Biochemist: The target is a HEPN domain-containing protein from Saganbacteria, possibly just one domain of it.

Target sequence: MNENDVKEWLMLATHDLDTAKLLIKEKGHADIIIYHLHQAIEKMLKALLIKADKPIEKTHFLDKLLTLALANYPSLSEISDLILAINLYLPKLRYPSGDKISFDEAVTTFDHFQTIEKVIRKLV

Starting minibinder: MSGLTLEEKEELVEVIRKVKIAVIRELAKEAKAGVPPDDPVRQALVKAALALRDLEGEVEESIEEEARQ

Predicted structure:
Amino acid sequence: MNENDVKEWLMLATHDLDTAKLLIKEKGHADIIIYHLHQAIEKMLKALLIKADKPIEKTHFLDKLLTLALANYPSLSEISDLILAINLYLPKLRYPSGDKISFDEAVTTFDHFQTIEKVIRKLV
Amino acid sequence: MSGLTLEEKEELVEVIRKVKIAVIRELAKEAKAGVPPDDPVRQALVKAALALRDLEGEVEESIEEEARQ
């Protein structure tokens, strides 16, 4: 386990979280808000894998990271559905789809993120 | 992916996602119940979830390539 790497990934996750909070306050674009929330979760899950002495996967897919992390962190079962729901946004965050993500969706996603964050921060 | 239309690929990716989510939900349920990580069925579920993630990505990439044309 490299404690400096865990701390660095958690710090980067906090930068994404702080960006999402600012964008919510300023009524920013919903897709960008969710993008940063997705990035924060990705980095927190990578921090958990490093803490468990697992190799870092070069992936943006939260479902893959969750699947790997459940081996060492069974309490992630409490928030698995929330992570899976956020992971479904990923195509809309990267490619035009014609469907708009509403600001209300971004706020709901932030609420779900707060639940996810509480669980993950207990494990680090 | 020759032989599949864009519509068929989109239908396929939705089926893959539904099955993948069901597999991960079962994996989470077993983790909550205390099934050990080295349990053979639990290991098979992990392998299935990862393979479905990879398949989803391949079909999505094929859809994206068609959209660029």

Structural biologist: Every structure here, and every judgment that binding rises, falls or holds, comes from computation rather than measurement.

Biochemist: Take R25D with E56A. In the binder, R25 on helix 1 forms a salt bridge with target D81, while E56 on helix 2 sits near the like-charged target D63. Does predicted binding rise?

Structural biologist: No, it falls sharply, and no reliable complex emerges. Aspartate facing D81 would turn attraction into repulsion, a plausible cause, though E56A may contribute.

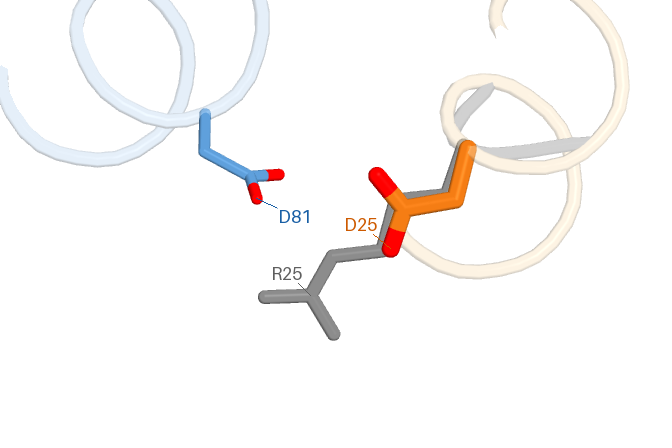
R25D overlaid on the earlier pose near target D81, with the old side chain gray, the new one orange and target residues blue. Throughout, dashed lines are the polar contacts of just the one model drawn; the text follows the consensus of the predictions, so the two can differ.

Biochemist: Back on the starting baseline, helix 1 residue K20 pairs with target D63, and L27 rests against target T67 and L70. Do K20E and L27F make a stronger partner?

Structural biologist: No, a far weaker one is predicted, with no trustworthy placement. The charge reversal or the bulky ring could be responsible; this mutant can't separate them.

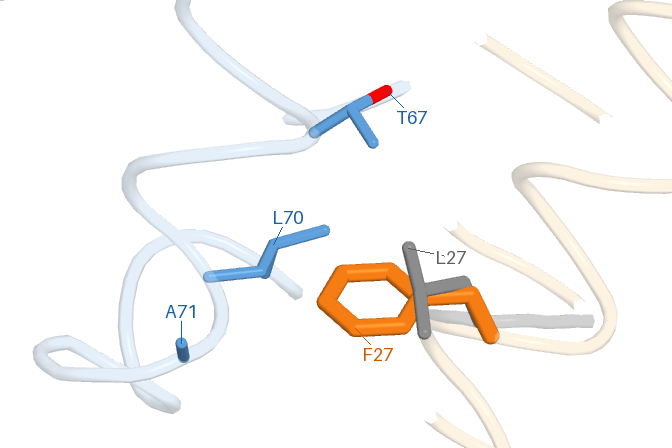
L27F overlaid on the earlier pose, with target T67, L70 and A71.

Biochemist: What's the verdict on I24T, A49H, L50Y and R53A? I24 lies against target D63 and L84. On helix 2, A49 grazes target T67, L50 meets target K64, T67 and L68, and R53 contacts target F61 and bridges to D63.

Structural biologist: Unfavourable, with much weaker predicted binding and no convincing pose. Disturbing two hydrophobic contacts while removing a salt bridge is probably too much at once.

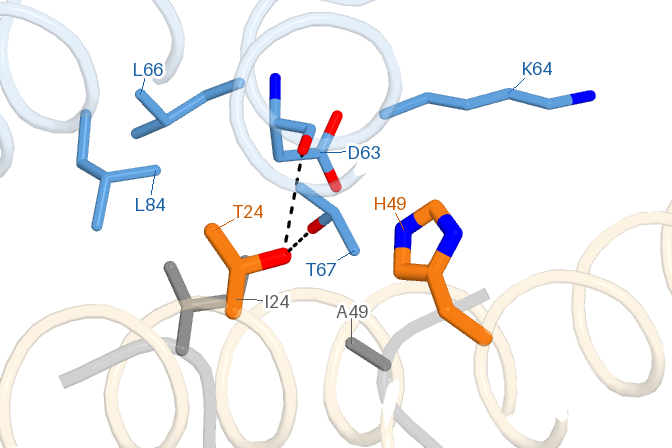
I24T and A49H, with target D63, K64, L66, T67 and L84.

Biochemist: Which way does binding move with I21L and L27N? On helix 1, I21 touches target L88, and L27 covers target T67 and L70.

Structural biologist: Downward, in the prediction. L21 shifts to target L84, and N27 only brushes T67 and L70, perhaps being too polar to pack there. Elsewhere, binder R42 loses its hydrogen bond to target L70's backbone, and binder E64 lets go of target Y95.

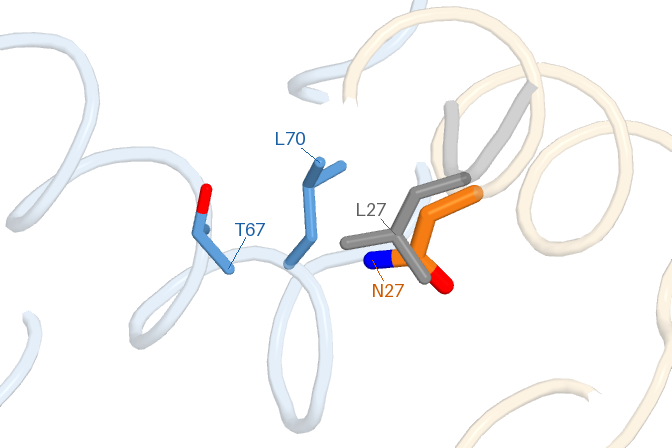
L27N beside target T67 and L70.

Biochemist: Binder A31, on helix 1, sits against target P74, and E56 is near target D63. Does binding rise after A31F and E56Y?

Structural biologist: No, it's predicted to drop steeply, and the binder finds no dependable position. A ring may not fit where alanine meets P74, but the tyrosine could also be at fault.

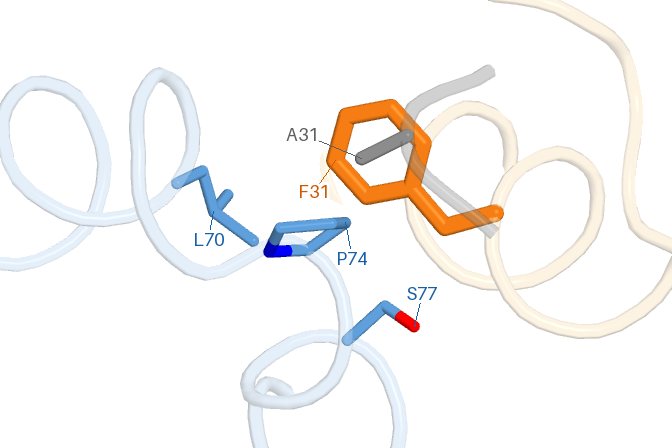
A31F with target L70, P74 and S77.

Biochemist: Do E10I and K20E give the target a stronger partner? E10, on helix 1, has no lasting target contact, and K20 has its salt bridge to target D63.

Structural biologist: Yes, a stronger one is predicted, and it becomes the baseline. I10 makes no steady contact either, and E20 still lies against D63, now acid beside acid, so the contacts don't explain the gain. Since K20E is tolerated here, L27F looks the likelier problem in the earlier pair.

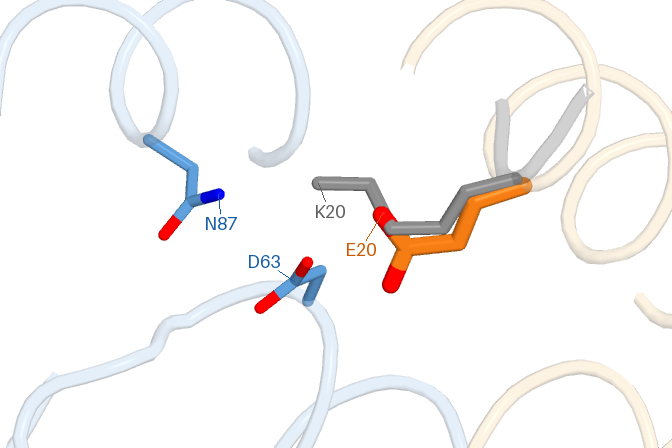
K20E near target D63 and N87.

Biochemist: What's the verdict on R25I, A28E, R53E and D54N? The arginines bridge to target D81 and D63 respectively, A28 on helix 1 touches target S77, and D54 on helix 2 has no steady partner.

Structural biologist: Unfavourable: modelled binding is far weaker, with no reliable arrangement. Both salt bridges are removed and acids are added facing an acidic surface, which probably accounts for it.

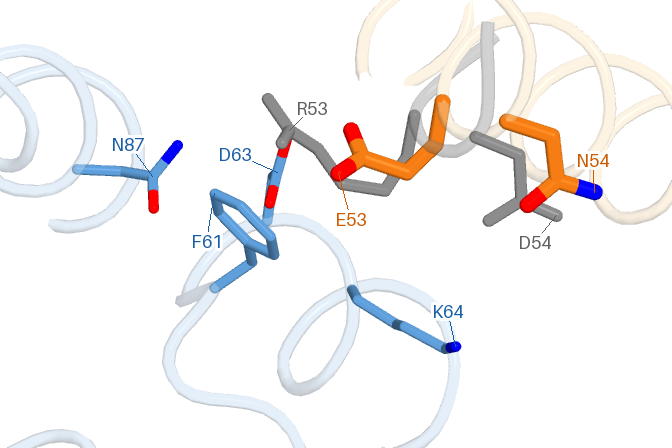
R53E and D54N overlaid on the earlier pose, with target F61, D63, K64 and N87.

Biochemist: Where does binding go with S2K, I21T, R53Q and D54E? S2, in a loop, and D54 make no stable contact. I21 now just grazes target L84, while R53 lies along target F61, D63 and K64.

Structural biologist: Far downward, by the prediction. K2 and E54 find no partner, and T21 still grazes L84. Q53 touches target D63 and K64 and hydrogen-bonds to D63's backbone and T67, while binder L27 packs better on target T67 and L70. Those gains apparently don't replace the lost salt bridge and F61 contact.

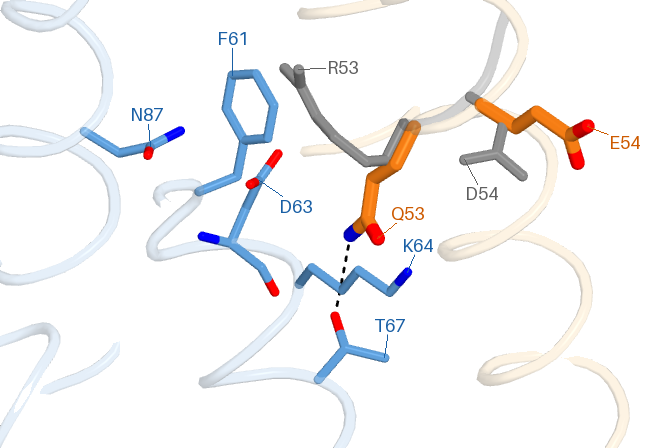
R53Q and D54E, with target F61, D63, K64, T67 and N87.

Biochemist: Does binding rise when R53Q is paired with G57E? G57, on helix 2, has no steady contact, and R53 has its bridge to target D63.

Structural biologist: No, predicted binding falls heavily. E57 reaches target F61, but Q53 keeps only target K64. Two mutants sharing R53Q suggest the arginine's charge and reach matter.

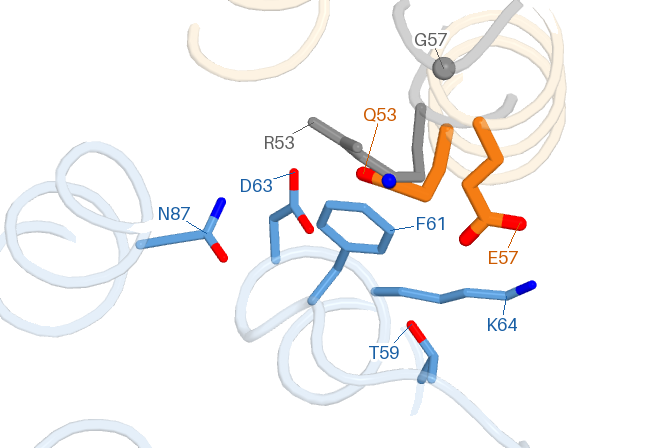
R53Q and G57E, with target T59, F61, D63, K64 and N87.

Biochemist: Would R17Q, L27F, P37L and L50K make a stronger partner? R17 on helix 1 skims target L88 and P91, and L27 now skims target T67 and L70. The loop's P37 rests on target A71, and L50 on target K64, T67 and L68.

Structural biologist: No, a much weaker one in the prediction, without a credible pose. K50 would put a positive charge beside target K64 in place of hydrophobic packing. L27F is suspect too, and losing proline could loosen the loop.

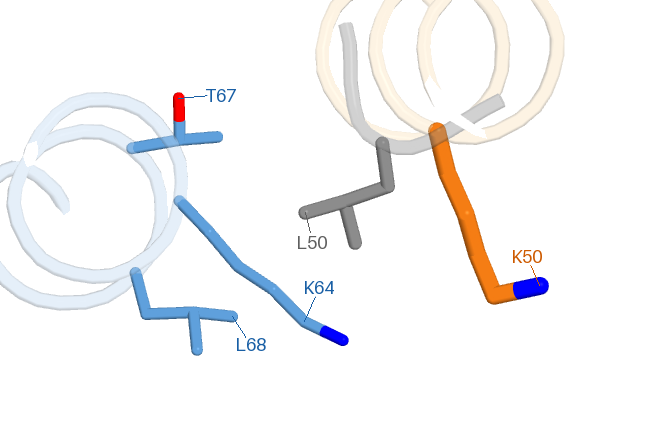
L50K overlaid on the earlier pose, with target K64, T67 and L68.

Biochemist: And the verdict on R25S, K32L, L50P and R53F? K32, on helix 1, lightly touches target S77. The others supply the two salt bridges and the packing around target L68.

Structural biologist: Unfavourable, with far weaker computed binding and no settled complex. Neither replacement for arginine can pair with an aspartate, and proline probably distorts helix 2.

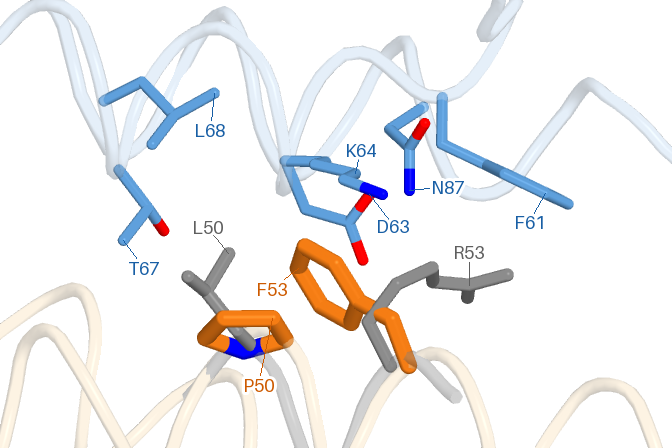
R53F and L50P overlaid on the earlier pose, with target F61, D63, K64, T67, L68 and N87.

Biochemist: Which direction for L27Y, R42K, L50V and E64V? L27 brushes target T67 and L70. On helix 2, R42 hydrogen-bonds to target L70's backbone, L50 fills the patch by target L68, and E64 grazes target Y95.

Structural biologist: Steeply downward is the prediction, and the placement is uncertain. Another ring at 27 may be too large, and valine at 50 too short, but neither is isolated.

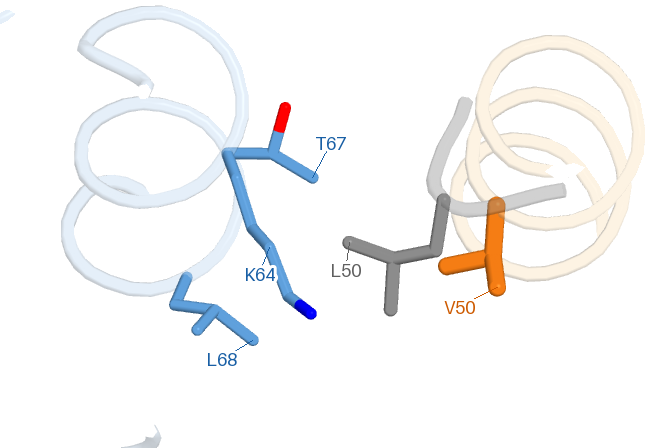
L50V overlaid on the earlier pose, with target K64, T67 and L68.

Biochemist: Does binding rise after I24P, A28S, R42K and E64Q? I24 contacts target D63, L66 and L84, and A28 target S77. R42 bonds to target L70, and E64 skims target Y95.

Structural biologist: No, it's predicted to fall a long way, with no dependable pose. Proline is the leading suspect, since it could kink helix 1 at a hydrophobic anchor.

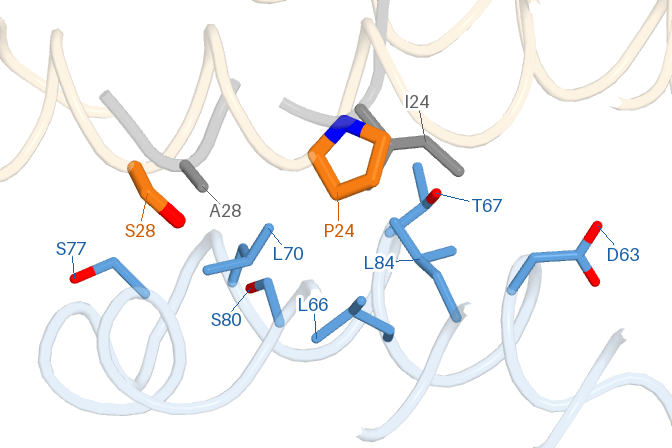
I24P and A28S overlaid on the earlier pose, with target D63, L66, T67, L70, S77, S80 and L84.

Biochemist: Do E20A and I24V yield a stronger partner? Both original residues touch target D63, and I24 also reaches target L66 and L84.

Structural biologist: No, a weaker one is expected. A20 has no steady contact, and V24 keeps L66 and L84 but loses D63. The lost packing seems to outweigh any relief from removing a like charge.

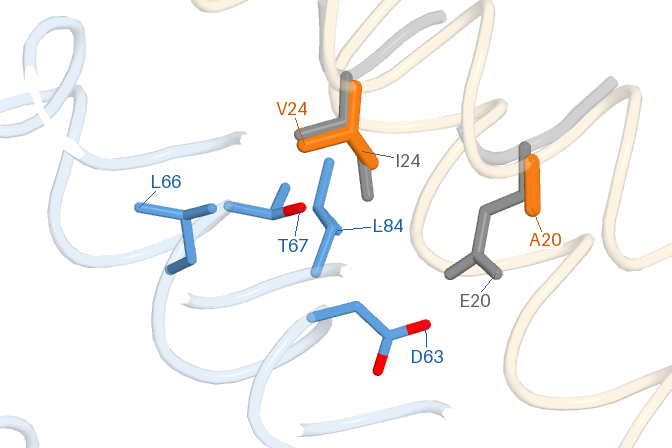
I24V and E20A, with target D63, L66, T67 and L84.

Biochemist: What's the verdict on R17T and A28N? R17 skims target L88 and P91, and A28 sits against target S77.

Structural biologist: Unfavourable, with predicted binding much reduced. T17 just brushes L88. N28 keeps S77 and hydrogen-bonds to target S80, and binder K32 settles onto S77. However, binder I24 loses target D63 and binder L50 loses target K64, so the larger residue at 28 may be nudging the helices out of place.

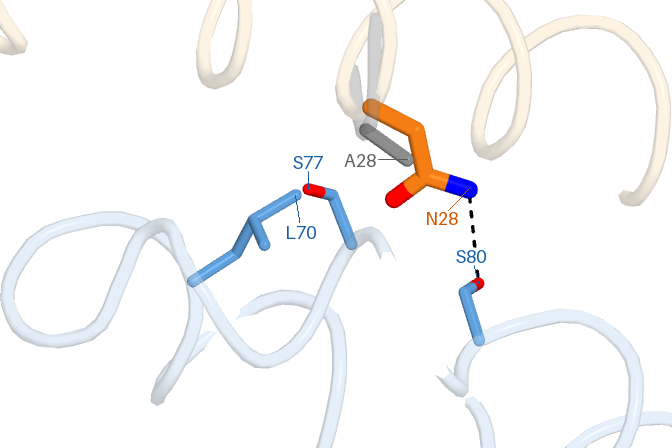
A28N with target L70, S77 and S80.

Biochemist: Which way with R42A and E64D? R42 hydrogen-bonds to target L70's backbone, and E64 is in light contact with target Y95.

Structural biologist: Neither way; predicted binding stays about flat, and the baseline stands. Both contacts disappear, while binder A28 gains packing on target L70. The two original contacts appear dispensable.

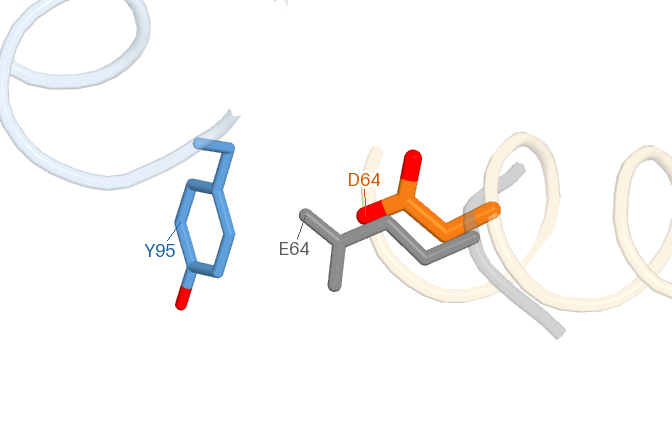
E64D and target Y95.

Biochemist: Does binding rise after R17Q, R42Y, E56G and G57E? R17 skims target L88 and P91, R42 bonds to target L70, E56 is near target D63, and G57 has no steady partner.

Structural biologist: Yes, it's predicted to rise, and all four carry into the new baseline. Q17 packs against L88, Y42 brushes target L70 and A71, G56 has no steady contact, and E57 meets target F61. Extra packing and one less acid near D63 may help, but no single mutation can take the credit. Mutants containing E56A or E56Y fare badly, so removing that acid guarantees nothing.

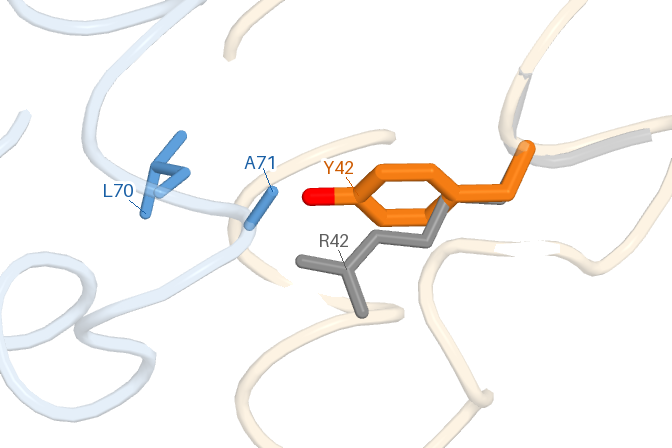
R42Y beside target L70 and A71.

Biochemist: Do R53Q and E60H give a stronger partner than this baseline? R53 contacts target F61 and K64 and bridges to D63, while E60 on helix 2 grazes F61.

Structural biologist: No, a far weaker one is predicted. Q53 touches D63 and K64 and hydrogen-bonds to D63's backbone and target T67, but neither it nor H60 holds F61. Glutamine again seems a poor substitute, though it always comes with other mutations.

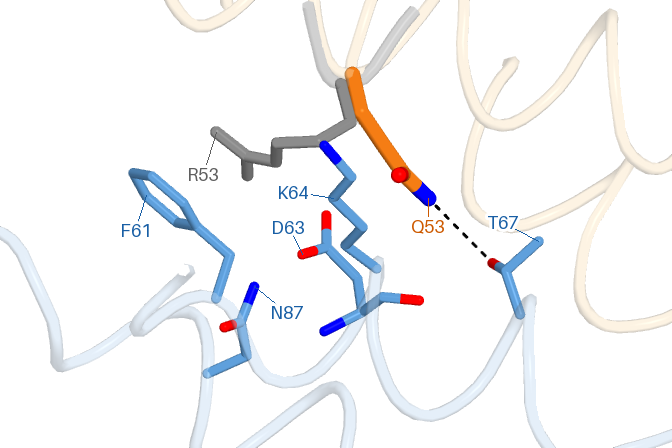
R53Q with target F61, D63, K64, T67 and N87.

Biochemist: What's the verdict on I24N, Y42R, L50E and R53A? I24 meets target D63, L66 and L84, and Y42 brushes target L70 and A71. L50 covers target K64, T67 and L68, and R53 bridges to D63.

Structural biologist: Unfavourable, with far weaker predicted binding and no reliable complex. Two hydrophobic anchors turn polar and a salt bridge goes, which probably matters more than restoring R42.

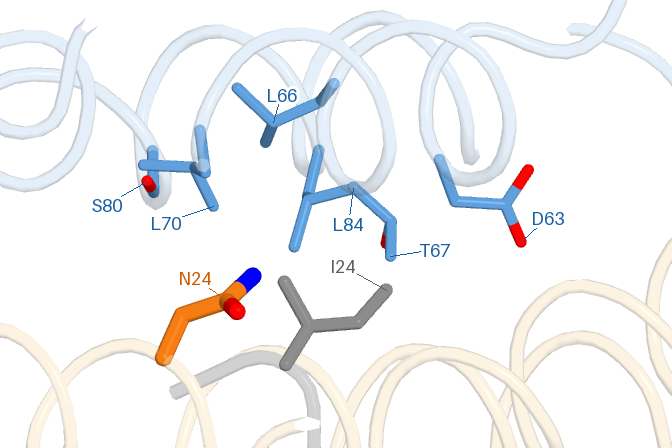
I24N with target D63, L66, T67, L70, S80 and L84.

Biochemist: Which design comes out best overall?

Structural biologist: The one carrying E10I, R17Q, K20E, R42Y, E56G and G57E. Its predicted binding is far better than the start's, and its interface is modelled with confidence.

Final sequence: MSGLTLEEKIELVEVIQKVEIAVIRELAKEAKAGVPPDDPVYQALVKAALALRDLGEEVEESIEEEARQ

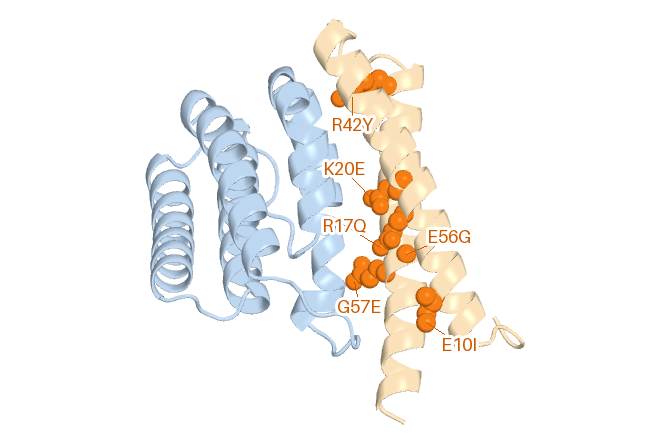
The whole final complex, with the target pale blue, the binder pale orange and side chains that differ from the start as orange spheres.

Biochemist: So what does this target want from a binder?

Structural biologist: The predictions favor two helices with aliphatic anchors: I24 against target L66 and L84, and L50 against target K64, T67 and L68. They favor arginine at 25 for target D81, and at 53 for target D63 and F61. Small alanines at 28 and 31 suit the close approach to target L70, S77 and P74, with the loop's P37 on target A71.

Around the edges, the best design sets Q17 on target L88, E20 on target D63, E57 on target F61 and E64 on target Y95. Positions 42 and 64 appear more forgiving.

The predictions argue against replacing either bridging arginine, shrinking the anchors or making them polar, putting prolines within the helices, or adding bulk at 27, 28 or 31. Extra hydrogen bonds don't appear to repay lost packing or salt bridges. Because every mutant combines mutations, these preferences remain inferences.